The target is bacterial ribosome-binding factor A.

Target sequence: MNGSIRTEKVAQTIRETLMNVLLRDVSDPRLSEVMVTDVKVSKDLHLARVYYDTRDGAALEEKKQKEIEKGLKSATPFLRRKIGEAMATKFTPDLRFERDTHSGEVAHLMSLMDQISHQDTSTSSEE

Starting minibinder: SPEERARRILSYAGYRALPLRDRRAFERRWAVLREYFAGESPRIREEVERYARDFGPLWRERHLQ

Predicted structure:
């Protein structure tokens, strides 16, 4: 039985679809910095938990967070329709958006990448 | 899980790379990510390449008109 492979494939399809749609097809300025970090799908395929954050990863002002939440709620019917078009199933899962707060796991790597960017633009090798 | 961690890292890195105007800086981020994950399972290394394929076209659309 390949049930776990099916849920993994569905989650991958949803993640890729949402990433492309949010970056290409959604012009809502409240969502311009939103990124999808993971998708987990329930075993019965009725619910997709969509984890998101912003590109900057920094603490959000409460007002900005509320605007993002409103934007995601407004976009949900459109996003579900796009997912339904991408999936081979009769049933499109409900979407639940959850803020991803695992910044500690990635903070070190992002710091290193920022350092590498600065090294390339700095004149340290000229010194 | 290791796969969940990889997807988080790759998402954050890819999205943070999209604003980079310099193509070399963008490509170098993927070189760094490939090295960072080089010791991981084939499944995780496949994720690195999948994300690189996803973000490359998005970067080009954003910066090359």
């Amino acid at each position: 039985m390949n049930g776990s492979i099916r849920t993994e494939k569905v989650a991958q399809t949803i993640r890729e679809t949402l990433m492309n749609v949010l970056l290409r097809d959604v012009s809502d300025p409240r969502l311009s910095e939103v990124m999808v970090t993971d998708v987990k799908v329930s075993k019965d395929l009725h619910l997709a938990r969509v984890y998101y954050d912003t590109r900057d990863g920094a603490a959000l002002e409460e007002k900005k967070q509320k605007e993002i939440e409103k934007g995601l709620k407004s976009a949900t019917p459109f996003l579900r329709r796009k997912i339904g078009e991408a999936m081979a199933t009769k049933f499109t899962p409900d979407l639940r958006f959850e803020r991803d707060t695992h910044s500690g796991e990635v903070a070190h790597l992002m710091s290193l990448m920022d350092q590498i960017s600065h090294q390339d633009t700095s004149t340290s090798s000229e010194e | 899980s290791p796969e969940e961690r990889a997807r988080r890292i790759l998402s954050y890195a890819g999205y943070r790379a999209l604003p980079l105007r310099d193509r070399r800086a963008f490509e170098r981020r993927w070189a760094v990510l490939r090295e960072y994950f080089a010791g991981e399972s084939p499944r995780i290394r496949e994720e690195v390449e999948r994300y690189a394929r996803d973000f490359g076209p998005l970067w080009r659309e954003r910066h090359l008109q």

All structures and binding outcomes here are predictions from computer models, and none has been measured.

## Variant 1

Problem: What do Y15I in the binder's first helix and L58I in its third do?

Solution: Predicted affinity falls, and the starting design stays. Binder Tyr15 lay against target Leu23 and Met35, and binder Leu58 against target Leu23 and Arg24. Isoleucine branches close to the backbone and may fit these spots poorly, but the variant has no reliable pose to inspect.

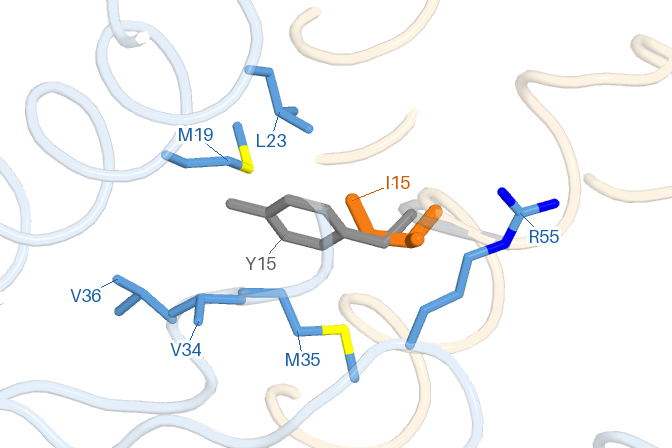
Y15I near target Leu23 and Met35, with the old side chain gray, the new one orange and target residues blue. These views use one predicted model apiece and draw its polar contacts as dashes; the text goes by what most predictions agree on, which may be fewer bonds.

## Variant 2

Problem: How does R16Y, in the first helix, affect the complex?

Solution: It is predicted to stabilize the complex greatly and is carried forward. Arginine touched target Met110 and formed a salt bridge with Asp114. Tyrosine gives up that bridge but rests against both Met110 and Arg55, whose long side chains probably suit a flat ring. Binder Tyr15 also gains a hydrogen bond to the target's Val36 backbone.

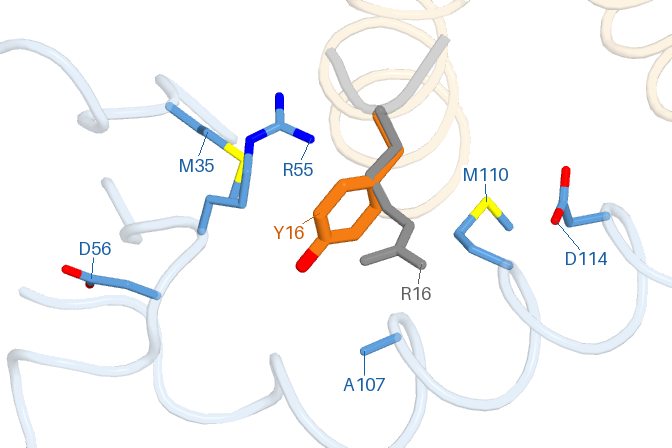
R16Y with target Arg55, Met110 and Asp114.

## Variant 3

Problem: What follows from D54F and E61A, both in the third helix?

Solution: Predicted affinity rises, and both replacements are kept. Binder Asp54 paired with target Arg15 but sat near the like-charged Glu16. Phenylalanine removes that repulsion and lies against target Met19 and Asn20, which may outweigh the lost pairing. Binder Ala61 gives up a salt bridge to target Arg24. Neither replacement can be credited alone.

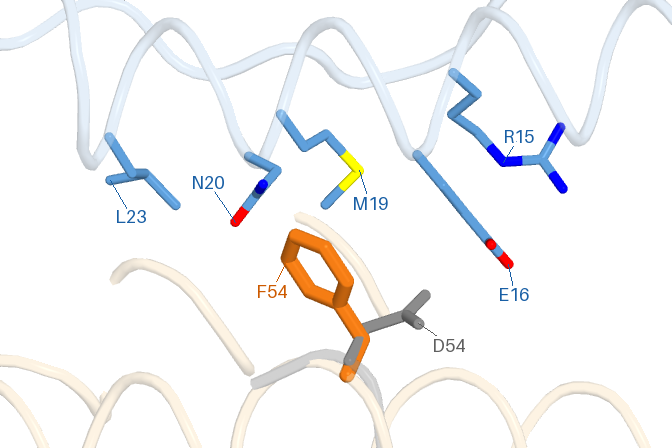
D54F with target Glu16, Met19 and Asn20.

## Variant 4

Problem: What happens with E4R in the first helix and E47Q in the third?

Solution: The pair is predicted to stabilize the complex and joins the best design so far. Binder position 4 trades a salt bridge with target Lys40 for one with Asp38, and adds packing against target Tyr51. Binder Glu47 only grazed target Arg15, whereas glutamine hydrogen-bonds to target Gln12. Either change could contribute.

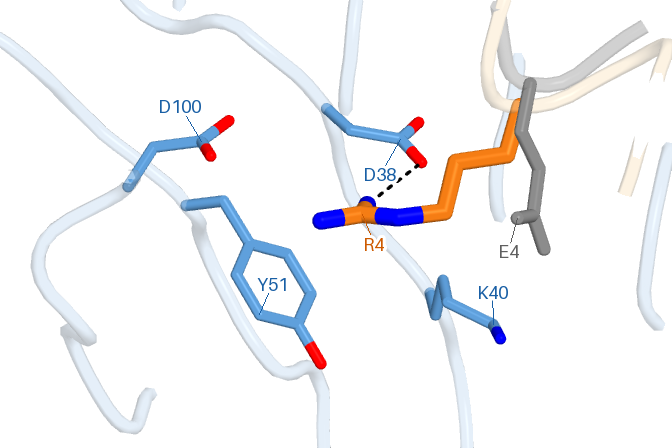
E4R with target Asp38, Lys40 and Tyr51.

## Variant 5

Problem: What if R4E and Y16R restore two original residues of the first helix?

Solution: Predicted affinity falls, so Arg4 and Tyr16 stay. The salt bridges to target Lys40 and Asp114 return, but these positions lose their packing on target Asp38, Tyr51, Met35 and Arg55. Close packing appears to be worth more here than the recovered charge pairs.

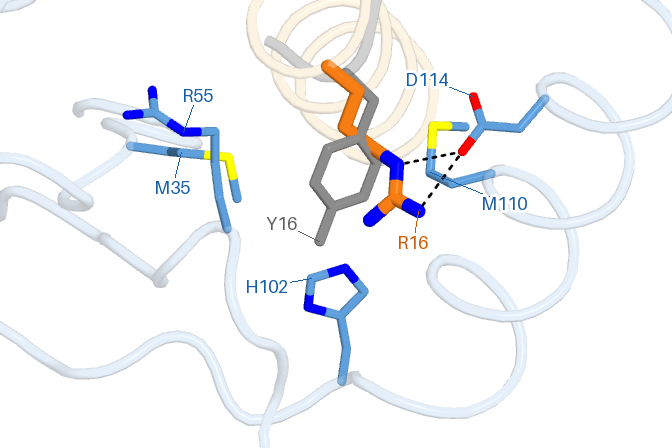
Y16R with target Met35, Arg55, Met110 and Asp114.

## Variant 6

Problem: How does the binder fare with Y15K in the first helix and L58I in the third?

Solution: Predicted affinity drops sharply, and both are discarded. Lysine still touches target Leu23 and Met35, but loses Met19 and hydrogen-bonds to the backbone of Ser32 instead of Val36. A flexible, charged chain probably replaces the ring poorly on this largely nonpolar patch. Binder Ile58 only brushes target Leu23 and Arg24 and may share the blame.

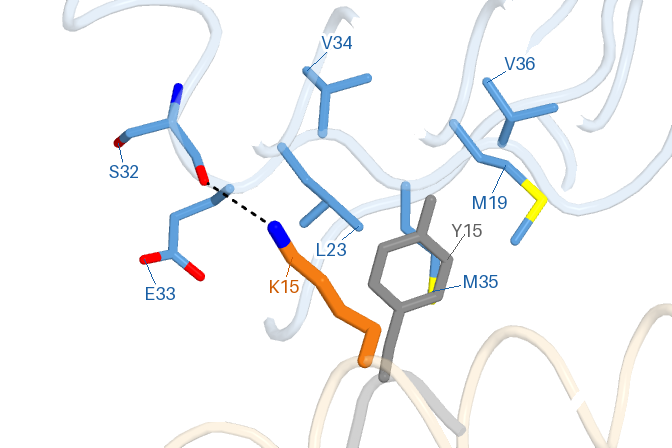
Y15K with target Leu23, Ser32, Met35 and Val36.

## Variant 7

Problem: What does Y15F do on its own in the first helix?

Solution: It is predicted to destabilize the complex severely, so Tyr15 remains. Phenylalanine lacks only the hydroxyl, and the hydrogen bond to the target's Val36 backbone disappears. The ring keeps target Leu23 and Met35 but leaves Met19 for Glu33 and Arg55. The hydroxyl likely anchors the ring in place.

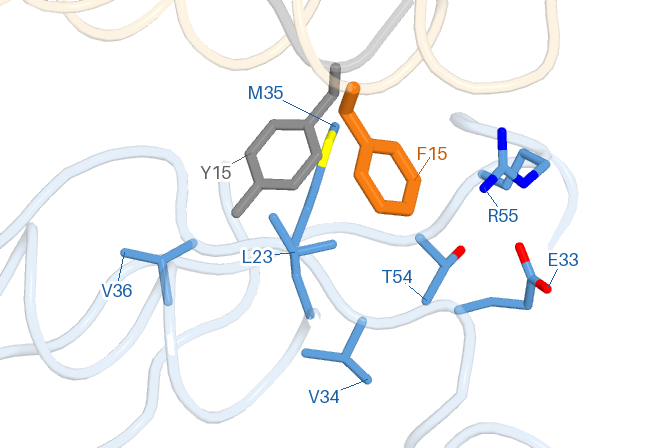
Y15F with target Leu23, Glu33, Met35, Val36 and Arg55.

## Variant 8

Problem: What comes of R28L in the second helix with L58A in the third?

Solution: A large fall in predicted affinity rules out the pair. Binder Arg28 lay along target Ile116 and formed a salt bridge with Asp120, while the shorter, uncharged leucine hardly reaches either. Binder Ala58 loses leucine's contact with target Arg24. Both losses may matter.

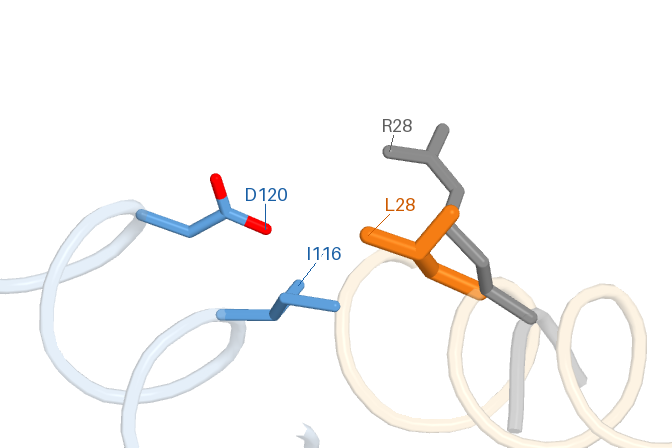
R28L with target Ile116 and Asp120.

## Variant 9

Problem: How does R28Y alone, in the second helix, change predicted binding?

Solution: Predicted affinity falls, and Arg28 is retained. Tyrosine reaches target Asp120 but cannot form a salt bridge, and it loses Ile116. This site seems to need positive charge as well as reach.

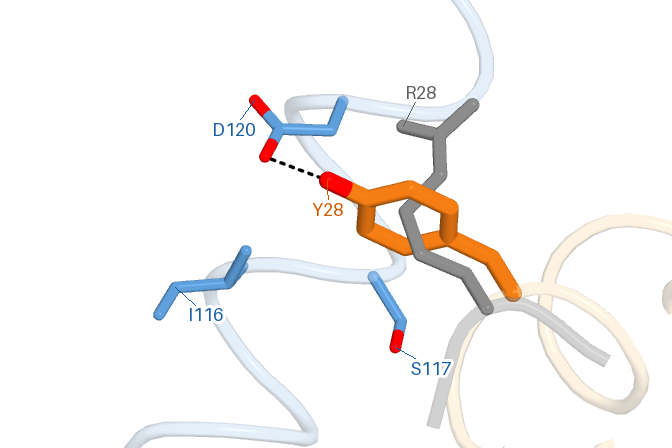
R28Y with target Ile116 and Asp120.

## Variant 10

Problem: What is the effect of R4E with A13K, both in the first helix?

Solution: Together they are predicted to destabilize the complex strongly, and neither is adopted. Binder Arg4 paired with target Asp38, and Ala13 sat against target Met110. R4E still allowed a pose in variant 5, so lysine crowding Met110 is a plausible cause, but no dependable pose is available to check this.

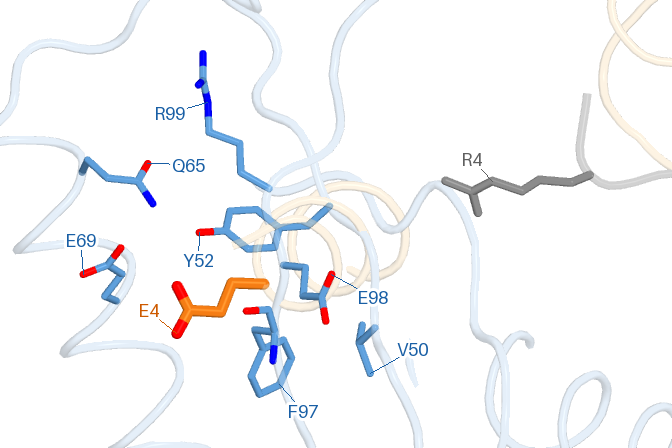
R4E, with the variant laid onto the earlier design's pose and target Val50, Tyr52 and Phe97 drawn.

## Variant 11

Problem: What do F55L and L58V do in the third helix?

Solution: Predicted affinity falls steeply, leaving the best design so far unchanged. Binder Phe55 rested on target Met19 and Leu58 on target Arg24. Their replacements only skim target Leu23 and Arg24, respectively, which suggests that smaller side chains leave this edge underfilled.

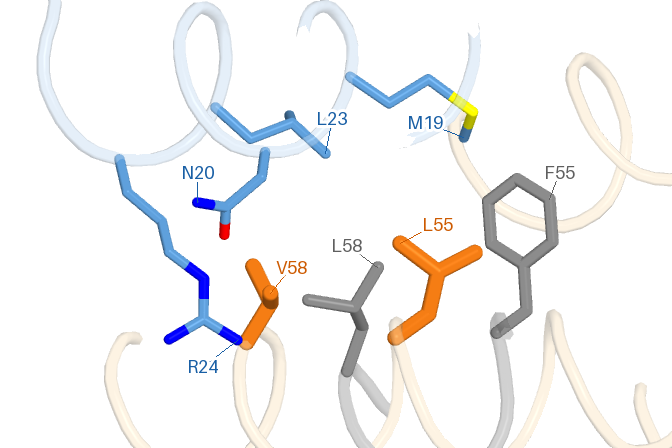
L58V and F55L with target Met19, Leu23 and Arg24.

## Variant 12

Problem: What results from R50K and A61T in the third helix?

Solution: The complex is predicted to be much less stable, and the pair is dropped. Binder Arg50 touched target Gln12 and paired with Glu16, while Ala61 scarcely met target Arg24. Lysine keeps the charge but has fewer hydrogen-bond donors, and threonine is less suited to helices than alanine. Without a trustworthy pose, the cause remains open.

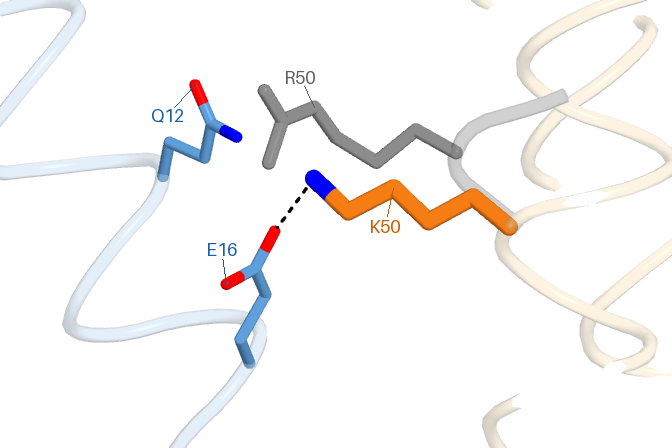
R50K with target Gln12 and Glu16.

## Variant 13

Problem: How do Y16F in the first helix and R28A in the second play out?

Solution: Predicted affinity falls, so neither is kept. Binder Phe16 holds on to target Arg55 and Met110 but loses Met35. Binder Ala28 loses both target Ile116 and Asp120. Since replacing Arg28 alone was unfavorable in variant 9, the fall need not come from the missing hydroxyl at position 16.

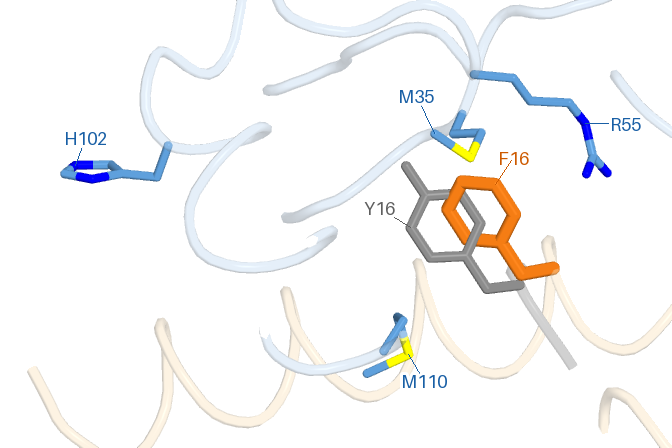
Y16F with target Met35, Arg55 and Met110.

## Variant 14

Problem: What happens when the second helix takes R24E and Y36F?

Solution: These replacements are predicted to destabilize the complex greatly and are set aside. Binder Phe36 touches target Leu109 and Met113 but lacks tyrosine's hydrogen bond to Glu105. Binder Arg24 made only faint contact with target Asp120, and glutamate makes no lasting contact. The lost bond and added negative charge near an acidic target helix may both count.

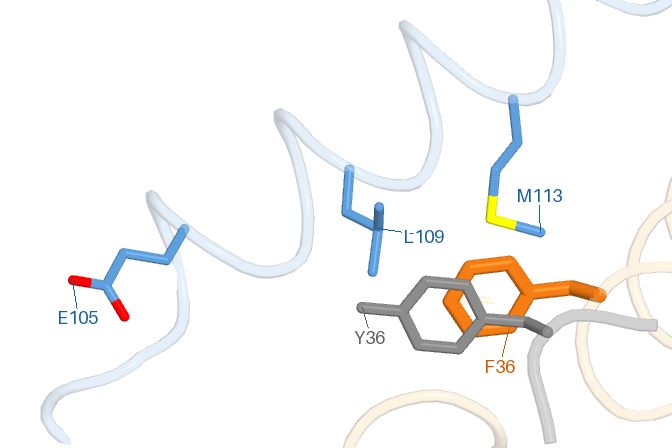
Y36F with target Glu105, Leu109 and Met113.

## Variant 15

Problem: What follows from R8E in the first helix and R50E in the third?

Solution: Predicted affinity plunges, and both arginines stay. Binder Arg8 paired with target Asp100 and hydrogen-bonded to the Thr101 backbone, whereas glutamate puts a like charge beside Asp100. Binder Glu50 loses the salt bridge to target Glu16. Both acidic sites probably prefer positive partners.

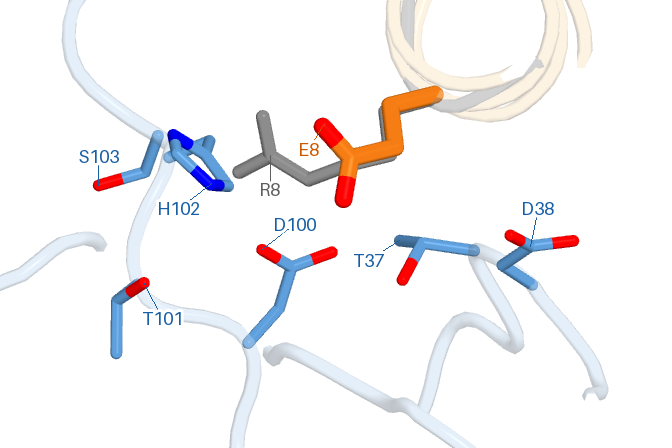
R8E with target Asp100 and Thr101.

## Variant 16

Problem: What do F54S and L58F do in the third helix?

Solution: Predicted affinity falls a long way, and the pair is rejected. Binder Phe58 spreads across target Asn20, Leu23 and Arg24, more than leucine covered. However, binder Ser54 largely vacates the surface that phenylalanine filled at target Glu16, Met19 and Asn20. A ring at 58 apparently cannot substitute for one at 54, though the two effects are not separated.

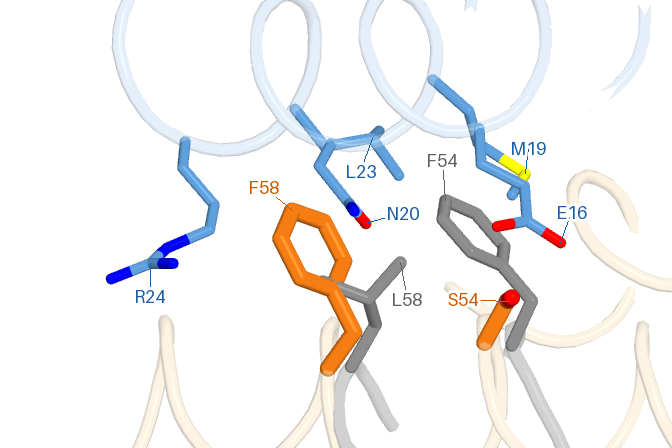
L58F and F54S with target Glu16, Met19, Asn20, Leu23 and Arg24.

## What this target wants

The best design overall is variant 4, which carries E4R, R16Y, E47Q, D54F and E61A and is predicted to bind far more strongly than the start.

Final sequence: SPERRARRILSYAGYYALPLRDRRAFERRWAVLREYFAGESPRIREQVERYARFFGPLWRARHLQ

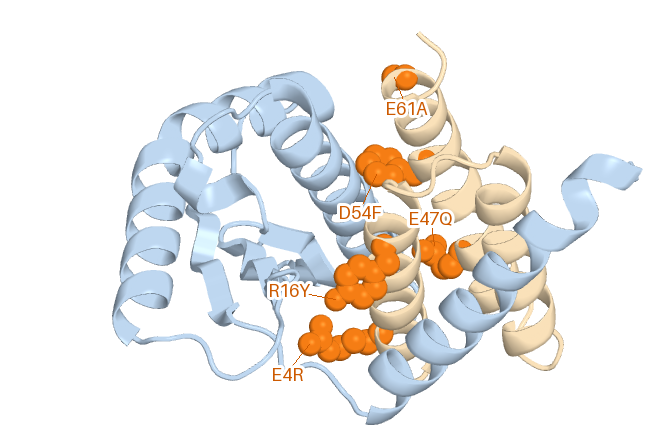
The whole final complex, with the target pale blue, the binder pale orange and side chains that differ from the start as orange spheres.

The predictions favor a core of tyrosines on the binder's first helix. Tyr15 covers target Met19, Leu23 and Met35 and bonds to the Val36 backbone, while Tyr16 lies against target Met35, Arg55 and Met110. Binder Tyr12, never varied, also packs there and bonds to target Asp53.

Around this core, the models favor arginines at binder positions 4, 8, 28 and 50, facing target Asp38, Asp100, Asp120 and Glu16. They also favor Phe54, Phe55 and Leu58 along the target helix from Met19 to Arg24, Tyr36 beside target Glu105, and alanine at 13. Among these, only position 28 was tested alone.

The predictions argue against removing the Tyr15 hydroxyl, taking the charge from Arg28, placing acids opposite the target's acids, and shrinking the nonpolar side chains of the third helix.